Interviewer: The target is peptide deformylase from the Parcubacteria group.

Target sequence: MTIITYPNPILRQKTSDIDVSKFGKSSLRELGKDMIKTMYKARGVGLAAPQIGENIRLAVIAKETSDRYPGEDLNLKQNIILINPYIIAHSVETDTLEEGCLSLPGVLVDVERSVWIKVRADDFRNRPYDFQARGFFARVVQHEVDHLDGVLIIDKKVL

Starting antibody Fv: VH: EVQLQQSGPELVKPGASVKISCKASGYNFTFHTVNWVKQSHGKSLEWIGDIWPPADDTSYNQKFKARATLTVDKSSSTAYMELRSLTSEDSAVYYCVKSKNAGNPGGALDVWGTGTTVTVSS VL: DIVMTQSPASLAVSLGQRATISCRASKSDNYNGNNNVHWYQQKPGQPPKLLIYLASKLDSGVPVRFSGSGSGTDFTLNIHPVEEEDVATYYCQHTEDFISTFGSGTKLEIK

A model of the two together, with the target as the first chain:
């Protein structure tokens, strides 16, 4: 799939929630797998549906985002397809790291983000579930959820 | 501390192959490209290629594409470069180099390995 | 492929003065105003060290007397004021579509 770049207006729209039963479980799973393939081909660590021209609340994240740095405690076994993700809690503690974006080629900005988050998402049966993320995985989830809200890293740069 | 520790010096005959290792520590090896750079006798730098460990995705300088093979072993955080059909022109120092950022937009190379001297006897 | 033309090949500068090193790309990448040019310092007997990335961003721990500028096809590394420890060879690098190219290098000496 083609990755949409700034200043295309779809990157600024708030996404619509997905009803999995109306979208179709098979179709949604296939779209998520195609997004994962597109993400890896572009050497990316996450991808949100607006970046491929779809105004829906869907994101994908590479399993390797949980690969261990010293002090990290998560190890994901599979790439994640996030359906209707919302950040429902976050740490007061933050860190600042340099981020890029597949929709902003050649742009790197320092971005402050929470070091820990709690996320609510839906499974492929329309059932909500919660999970916690920290470290680099938390940073990537926050980045992709921003895309689903029409927020880009250029809005969040630390001066 | 981020480190790229390379294998030791190689003395080889023309027509042989060499395989250089680069063991990484202190960062998330999986999402940073490993780049390989040739430097002949303190002269200019020549980029050979890179590998992005997810999907084993490689890019090569066309000059080296027929003779170079880049691989990684993610479980040991080690990158390898094999260079085949060596000539005296391949006598150089070879560096492995880490990309600055995960995903490496922009292509900056922030941590350079210790270097491996390859000498091809004539 | 983009060719990076670096000039001058060598430069002698008095302590405390300004050194200016240029790098020109053979074509401008019109995709997104690409500034994927980086600058490296290599002291004798050492690996290269990143100084400047994306034309103008200072890498961590690099003194502010180093600065970079430019866009499109023309890029510049400035050193002001030049100190004795700056004796080195300086390289530019460009990346496009996962392919990297280095300039030929500029040797800086103190008069």
């Amino acid at each position: 799939m083609t990755i949409i770049t700034y200043p295309n207006p779809i990157l600024r729209q708030k996404t619509s929630d997905i009803d999995v039963s109306k979208f179709g479980k098979s179709s949604l799973r296939e779209l998520g797998k195609d997004m994962i393939k597109t993400m890896y081909k572009a050497r990316g660590v996450g991808l949100a549906a607006p970046q491929i021209g779809e105004n829906i609340r869907l994101a994908v994240i590479a399993k390797e985002t949980s690969d261990r740095y010293p002090g990290e405690d998560l190890n994901l076994k599979q790439n994640i397809i996030l359906i209707n993700p919302y950040i429902i809690a976050h740490s007061v503690e933050t860190d600042t790291l340099e981020e890029g974006c597949l929709s902003l080629p050649g742009v790197l900005v320092d971005v402050e983000r929470s070091v820990w988050i709690k996320v609510r998402a839906d499974d492929f049966r329309n059932r909500p579930y919660d999970f916690q993320a920290r470290g680099f995985f938390a940073r990537v989830v926050q980045h992709e959820v921003d895309h689903l809200d029409g927020v880009l890293i250029i809005d969040k740069k630390v001066l | 501390e981020v480190q790229l520790q390379q294998s030791g010096p190689e003395l080889v005959k023309p027509g042989a192959s060499v395989k250089i290792s680069c063991k990484a520590s202190g960062y998330n090896f999986t999402f940073h490209t490993v780049n390989w750079v040739k430097q002949s006798h303190g002269k200019s730098l020549e980029w050979i290629g890179d590998i992005w460990p997810p999907a084993d995705d490689t890019s090569y300088n066309q000059k080296f594409k027929a003779r170079a093979t880049l691989t990684v072993d993610k479980s040991s955080s080690t990158a390898y470069m094999e260079l085949r059909s060596l000539t005296s022109e391949d006598s150089a120092v070879y560096y492995c180099v880490k990309s600055k950022n995960a995903g490496n937009p922009g292509g900056a190379l922030d941590v350079w390995g210790t270097g491996t001297t390859v000498t091809v006897s004539s | 492929d983009i060719v990076m033309t670096q000039s001058p090949a060598s430069l002698a500068v008095s302590l405390g003065q300004r050194a200016t090193i240029s790098c020109r790309a053979s074509k401008s990448d019109n995709y997104n105003g690409n500034n994927n040019v980086h600058w490296y310092q290599q002291k004798p007997g050492q690996p290269p060290k990143l100084l400047i990335y994306l034309a103008s961003k200072l890498d961590s721990g690099v003194p502010v007397r180093f600065s970079g500028s430019g866009s499109g096809t023309d890029f510049t590394l400035n050193i002001h004021p030049v100190e004795e420890e700056d004796v080195a060879t300086y390289y530019c690098q460009h990346t496009e579509d996962f392919i990297s190219t280095f300039g030929s290098g500029t040797k800086l000496e103190i008069k």

Designer: Every structure and outcome here is a computer prediction, with no laboratory measurement behind it.

Interviewer: Numbering each chain sequentially, the first trial puts tryptophan in place of heavy Asp57 and arginine in place of heavy Ser59. What do they replace?

Designer: A salt bridge and a hydrogen bond, respectively, to target Arg43. The pair is expected to reduce affinity sharply, and no reliable pose emerges. Removing a negative charge and adding a positive one probably makes this patch inhospitable to Arg43.

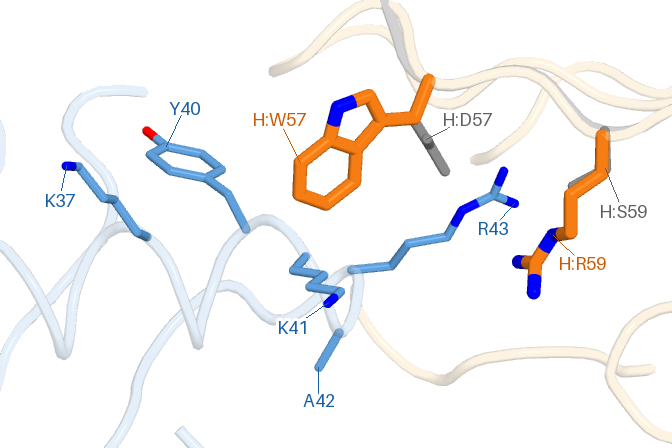
Tryptophan in place of heavy Asp57 and arginine in place of heavy Ser59 near target Arg43, with old side chains gray, new ones orange and target residues blue. Only one of the repeated predictions is pictured each time, with dashes for its possible hydrogen bonds; only those that persist from model to model count as bonds in the text.

Interviewer: What about leucine in place of heavy Pro105, with tyrosine in place of light Phe98?

Designer: The proline has no stable contact, while the phenylalanine rests against target Ala42 and Arg43. These swaps are expected to reduce affinity. Leucine reaches target Gly100, but tyrosine keeps only Arg43, and light Tyr53 leaves target Leu108. The lost packing may outweigh the gains.

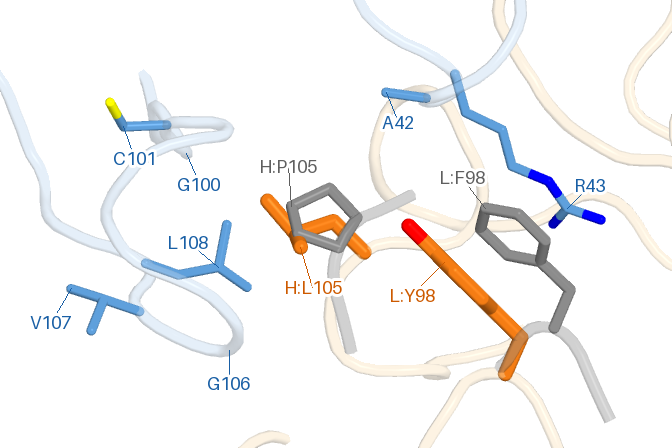
Leucine in place of heavy Pro105 and tyrosine in place of light Phe98, with target Ala42, Arg43 and Gly100.

Interviewer: And tyrosine in place of heavy Asn101, with arginine in place of light Tyr53?

Designer: Both originals hydrogen-bond to target Glu98 and touch target Leu108. Affinity is expected to hold steady. The new tyrosine keeps those contacts, while arginine forms a salt bridge to Glu98 but gives up Leu108, perhaps an even trade.

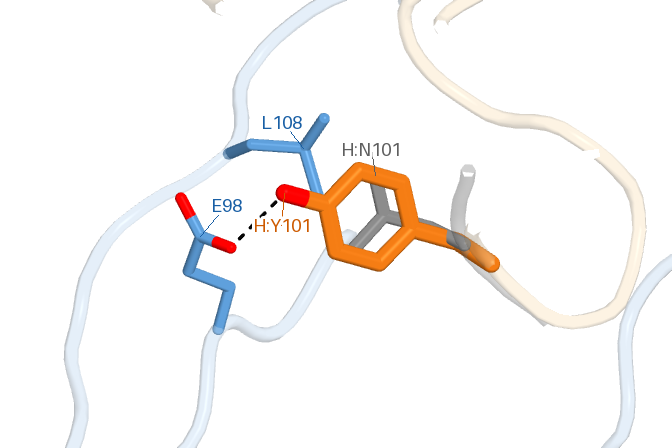
Tyrosine in place of heavy Asn101, beside target Glu98 and Leu108.

Interviewer: How does valine in place of heavy Thr30 fare with lysine in place of light Asn32?

Designer: The threonine touches target Glu64 and hydrogen-bonds to target Asp67; the asparagine has no lasting partner. This trial is expected to enhance affinity and becomes the template, the best design so far, on which later swaps build. Valine keeps only Glu64, while lysine hydrogen-bonds to target Thr5 and lies against target Pro105. Its longer reach may help, though the swaps are not tested separately.

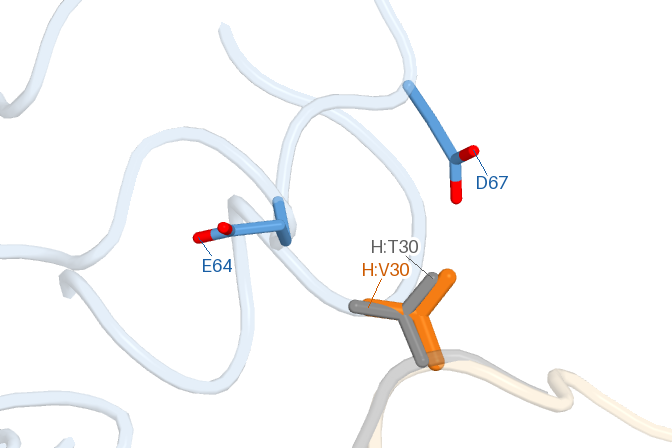
Valine in place of heavy Thr30, near target Glu64 and Asp67.

Interviewer: Suppose the light chain takes phenylalanine in place of Tyr31 and glycine in place of Asn36?

Designer: The tyrosine makes no steady contact, and the asparagine grazes target Gly106. Little change in affinity is expected, so the template stays. Phenylalanine meets target Pro105 and glycine has no partner; these contacts may be peripheral.

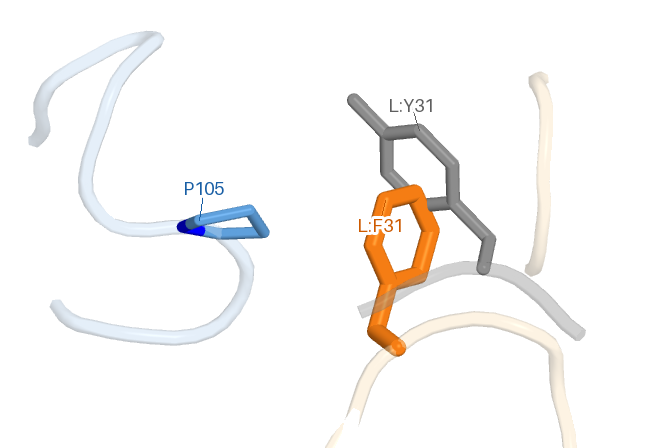
Phenylalanine in place of light Tyr31, near target Pro105.

Interviewer: What of proline in place of heavy Ser59 and glycine in place of light Phe98?

Designer: Serine hydrogen-bonds to target Arg43, and phenylalanine covers target Ala42 and Arg43. Together the swaps are expected to reduce affinity. Proline touches Arg43 but has no hydroxyl to bond with, and glycine loses contact, probably leaving the arginine less well held.

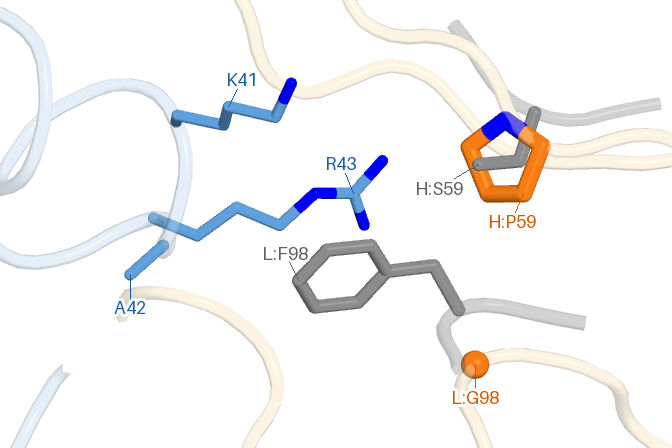
Proline in place of heavy Ser59 and glycine in place of light Phe98, around target Ala42 and Arg43.

Interviewer: And tryptophan in place of heavy Phe31, with leucine in place of light Phe98?

Designer: The heavy ring sits against target Val45, Glu64, Thr65 and Phe136, the light one against target Ala42 and Arg43. Reduced affinity is expected. Tryptophan bonds to the Glu64 backbone but loses Val45 and Thr65, perhaps through excess bulk. Leucine loses Ala42, so either could be responsible.

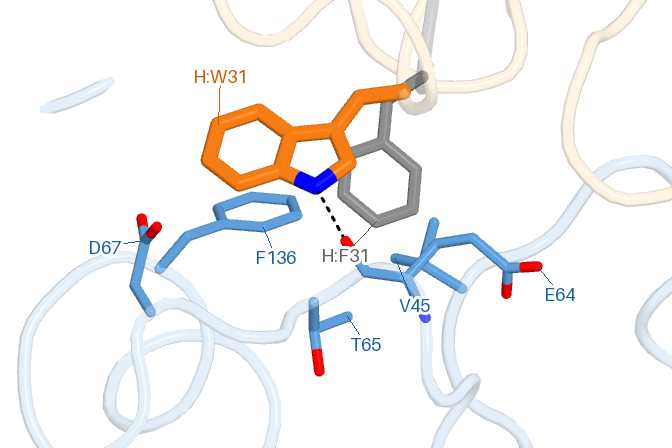
Tryptophan in place of heavy Phe31, among target Val45, Glu64, Thr65 and Phe136.

Interviewer: What happens with proline in place of heavy Ala102 and lysine in place of light Asn34?

Designer: Alanine only brushes target Phe136, and asparagine has no regular contact. The combination is expected to enhance affinity, and both swaps enter the template. Proline settles against Phe136, while lysine just skims target Pro105. Proline's ring plausibly suits the aromatic surface and may stiffen the CDR-H3 loop, though lysine could contribute.

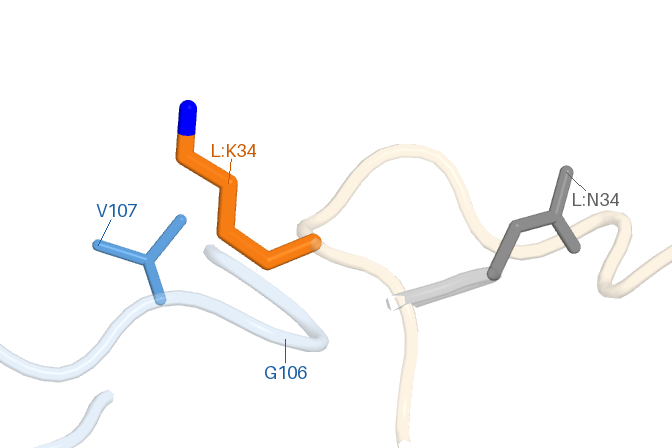
Lysine in place of light Asn34 near target Gly106 and Val107, with the old binder overlaid on the new pose.

Interviewer: How about aspartate in place of heavy Asn101 and serine in place of heavy Pro102?

Designer: Asparagine bonds to target Glu98 and touches target Leu108; proline leans on target Phe136. This is expected to reduce affinity. Aspartate keeps Leu108 but loses the bond, and serine scarcely reaches Phe136. Repulsion from Glu98 and thinner nonpolar packing are both plausible causes.

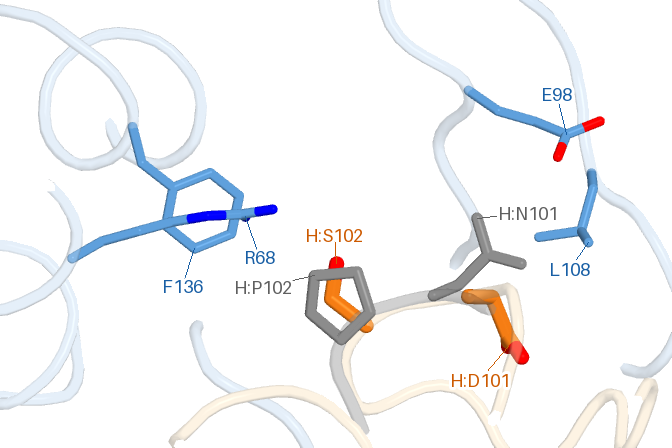
Aspartate in place of heavy Asn101 and serine in place of heavy Pro102, with target Glu98, Leu108 and Phe136.

Interviewer: And leucine in place of heavy Phe31, with valine in place of light Thr95?

Designer: Phenylalanine contacts target Glu64, Thr65 and Phe136, while threonine has no steady partner. Enhanced affinity is expected, making this the new template. Leucine keeps the same neighbours, and valine makes no stable contact. Elsewhere, heavy Asn104 gains a backbone hydrogen bond with target Arg43. The loops may seat better, but the contacts do not show which swap matters.

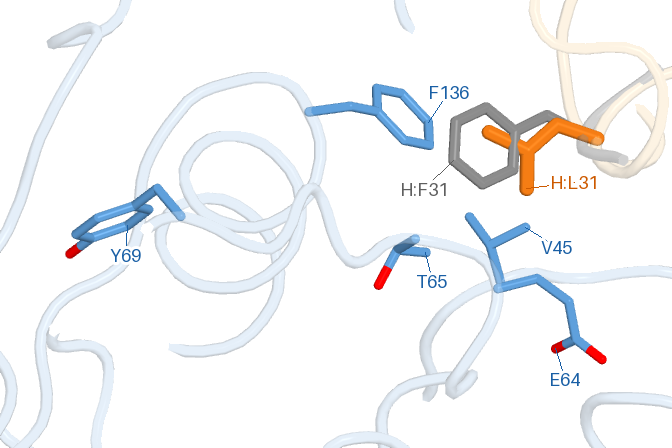
Leucine in place of heavy Phe31, beside target Glu64, Thr65 and Phe136.

Interviewer: What about serine in place of heavy Asn28 and alanine in place of heavy Gly103?

Designer: They start in faint contact with target Glu64 and Arg43, respectively. Affinity is expected to stay about level. Serine bonds to target Asp67 and alanine meets target Gly44 and Val45, without evident benefit.

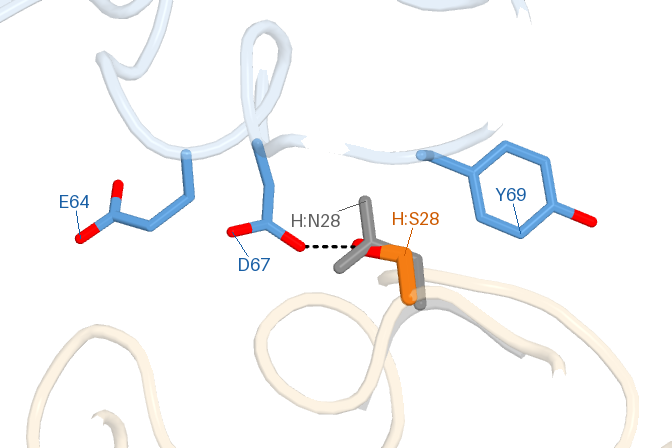
Serine in place of heavy Asn28, near target Glu64 and Asp67.

Interviewer: Then glycine in place of heavy Pro54, with glutamate in place of light Tyr53?

Designer: Proline rests on target Tyr40 and Glu64; tyrosine bonds to target Glu98 and covers target Leu108. The swaps are expected to reduce affinity. Glycine loses contact, and glutamate puts a negative charge beside Glu98. Lost packing and repulsion probably outweigh the salt bridges light Lys57 gains with target Glu98 and Asp110.

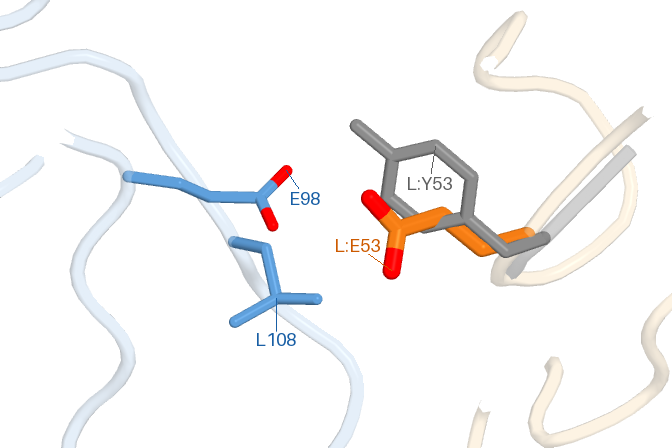
Glutamate in place of light Tyr53, near target Glu98 and Leu108.

Interviewer: And alanine in place of heavy Pro54, with valine in place of heavy Asn101?

Designer: Proline touches target Tyr40 and Glu64, asparagine target Glu98 and Leu108. No real shift in affinity is expected. Alanine retains Glu64 and valine retains Leu108, suggesting that the asparagine's hydrogen bond to Glu98 is dispensable.

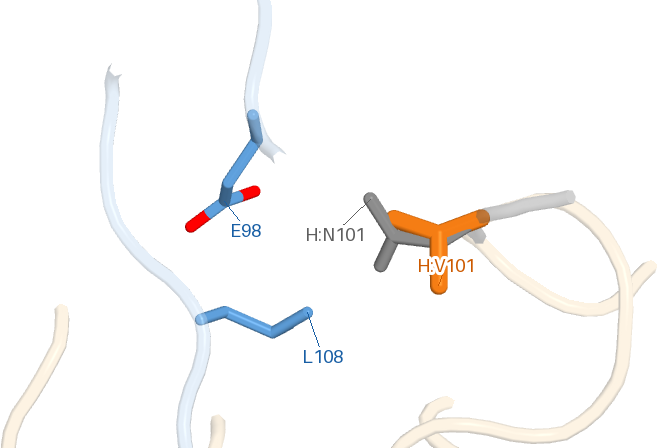
Valine in place of heavy Asn101, beside target Glu98 and Leu108.

Interviewer: What if valine in place of heavy Asn101 accompanies alanine in place of heavy Gly103?

Designer: The asparagine again engages target Glu98 and Leu108, and glycine grazes target Arg43. Expected affinity is much the same. Valine holds Leu108 and alanine adds target Gly44 and Val45, perhaps offsetting heavy Asn104's lost hold on Arg43.

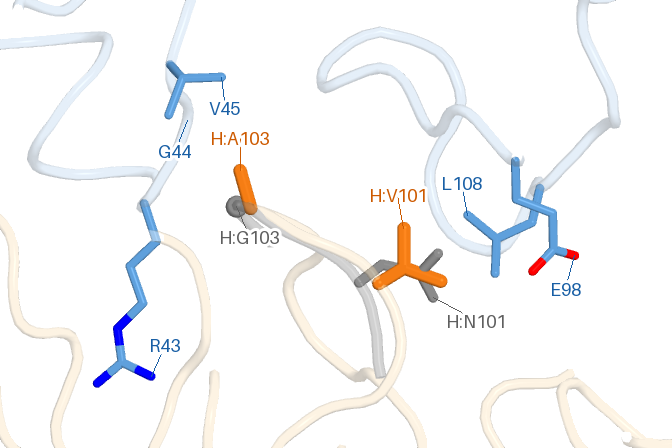
Valine in place of heavy Asn101 and alanine in place of heavy Gly103, with target Gly44, Val45, Glu98 and Leu108.

Interviewer: And alanine in place of heavy Gly103, with proline in place of light Asp29?

Designer: Glycine lightly touches target Arg43; aspartate has no consistent contact. This is expected to leave affinity essentially unchanged. Alanine reaches target Val45 and proline finds no partner, so the added methyl seems merely tolerated.

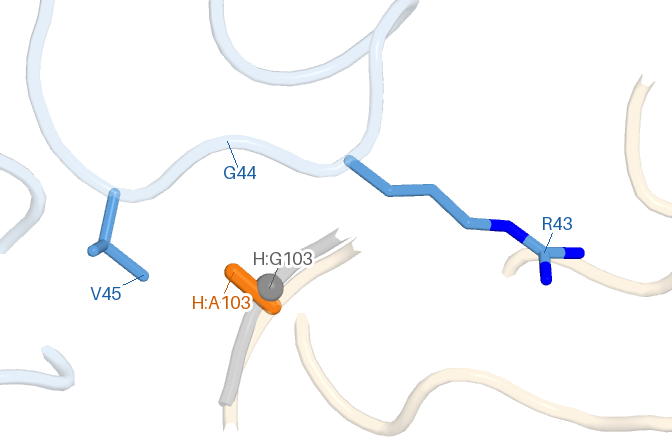
Alanine in place of heavy Gly103, near target Arg43, Gly44 and Val45.

Interviewer: Which design comes out best?

Designer: The template carrying heavy Val30, Leu31 and Pro102 with light Lys32, Lys34 and Val95. Its interface is confidently modelled, and its swaps are expected to enhance affinity greatly over the start.

Its sequence: VH: EVQLQQSGPELVKPGASVKISCKASGYNFVLHTVNWVKQSHGKSLEWIGDIWPPADDTSYNQKFKARATLTVDKSSSTAYMELRSLTSEDSAVYYCVKSKNPGNPGGALDVWGTGTTVTVSS VL: DIVMTQSPASLAVSLGQRATISCRASKSDNYKGKNNVHWYQQKPGQPPKLLIYLASKLDSGVPVRFSGSGSGTDFTLNIHPVEEEDVATYYCQHVEDFISTFGSGTKLEIK

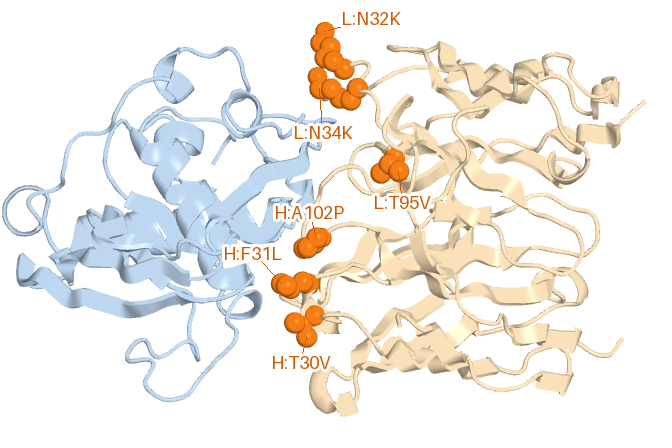
The final complex, target pale blue and binder pale orange, with side chains that differ from the start as orange spheres.

Interviewer: What does this target want from a binder?

Designer: The predictions favor surrounding target Arg43 with the acidic heavy Asp50 and Asp57, the hydroxyl of heavy Ser59, and the rings of heavy Trp52 and light Phe98. Near target Phe136, they favor moderately sized nonpolar residues, as in heavy Leu31 and Pro102. By target Glu98 and Leu108, heavy position 101 tolerates asparagine, tyrosine or valine, and light position 53 tyrosine or arginine.

Since every swap comes paired, individual effects remain inferences. Still, the predictions argue against acids beside target Glu98, trading target Arg43's polar partners for bulk and positive charge, or replacing light Phe98.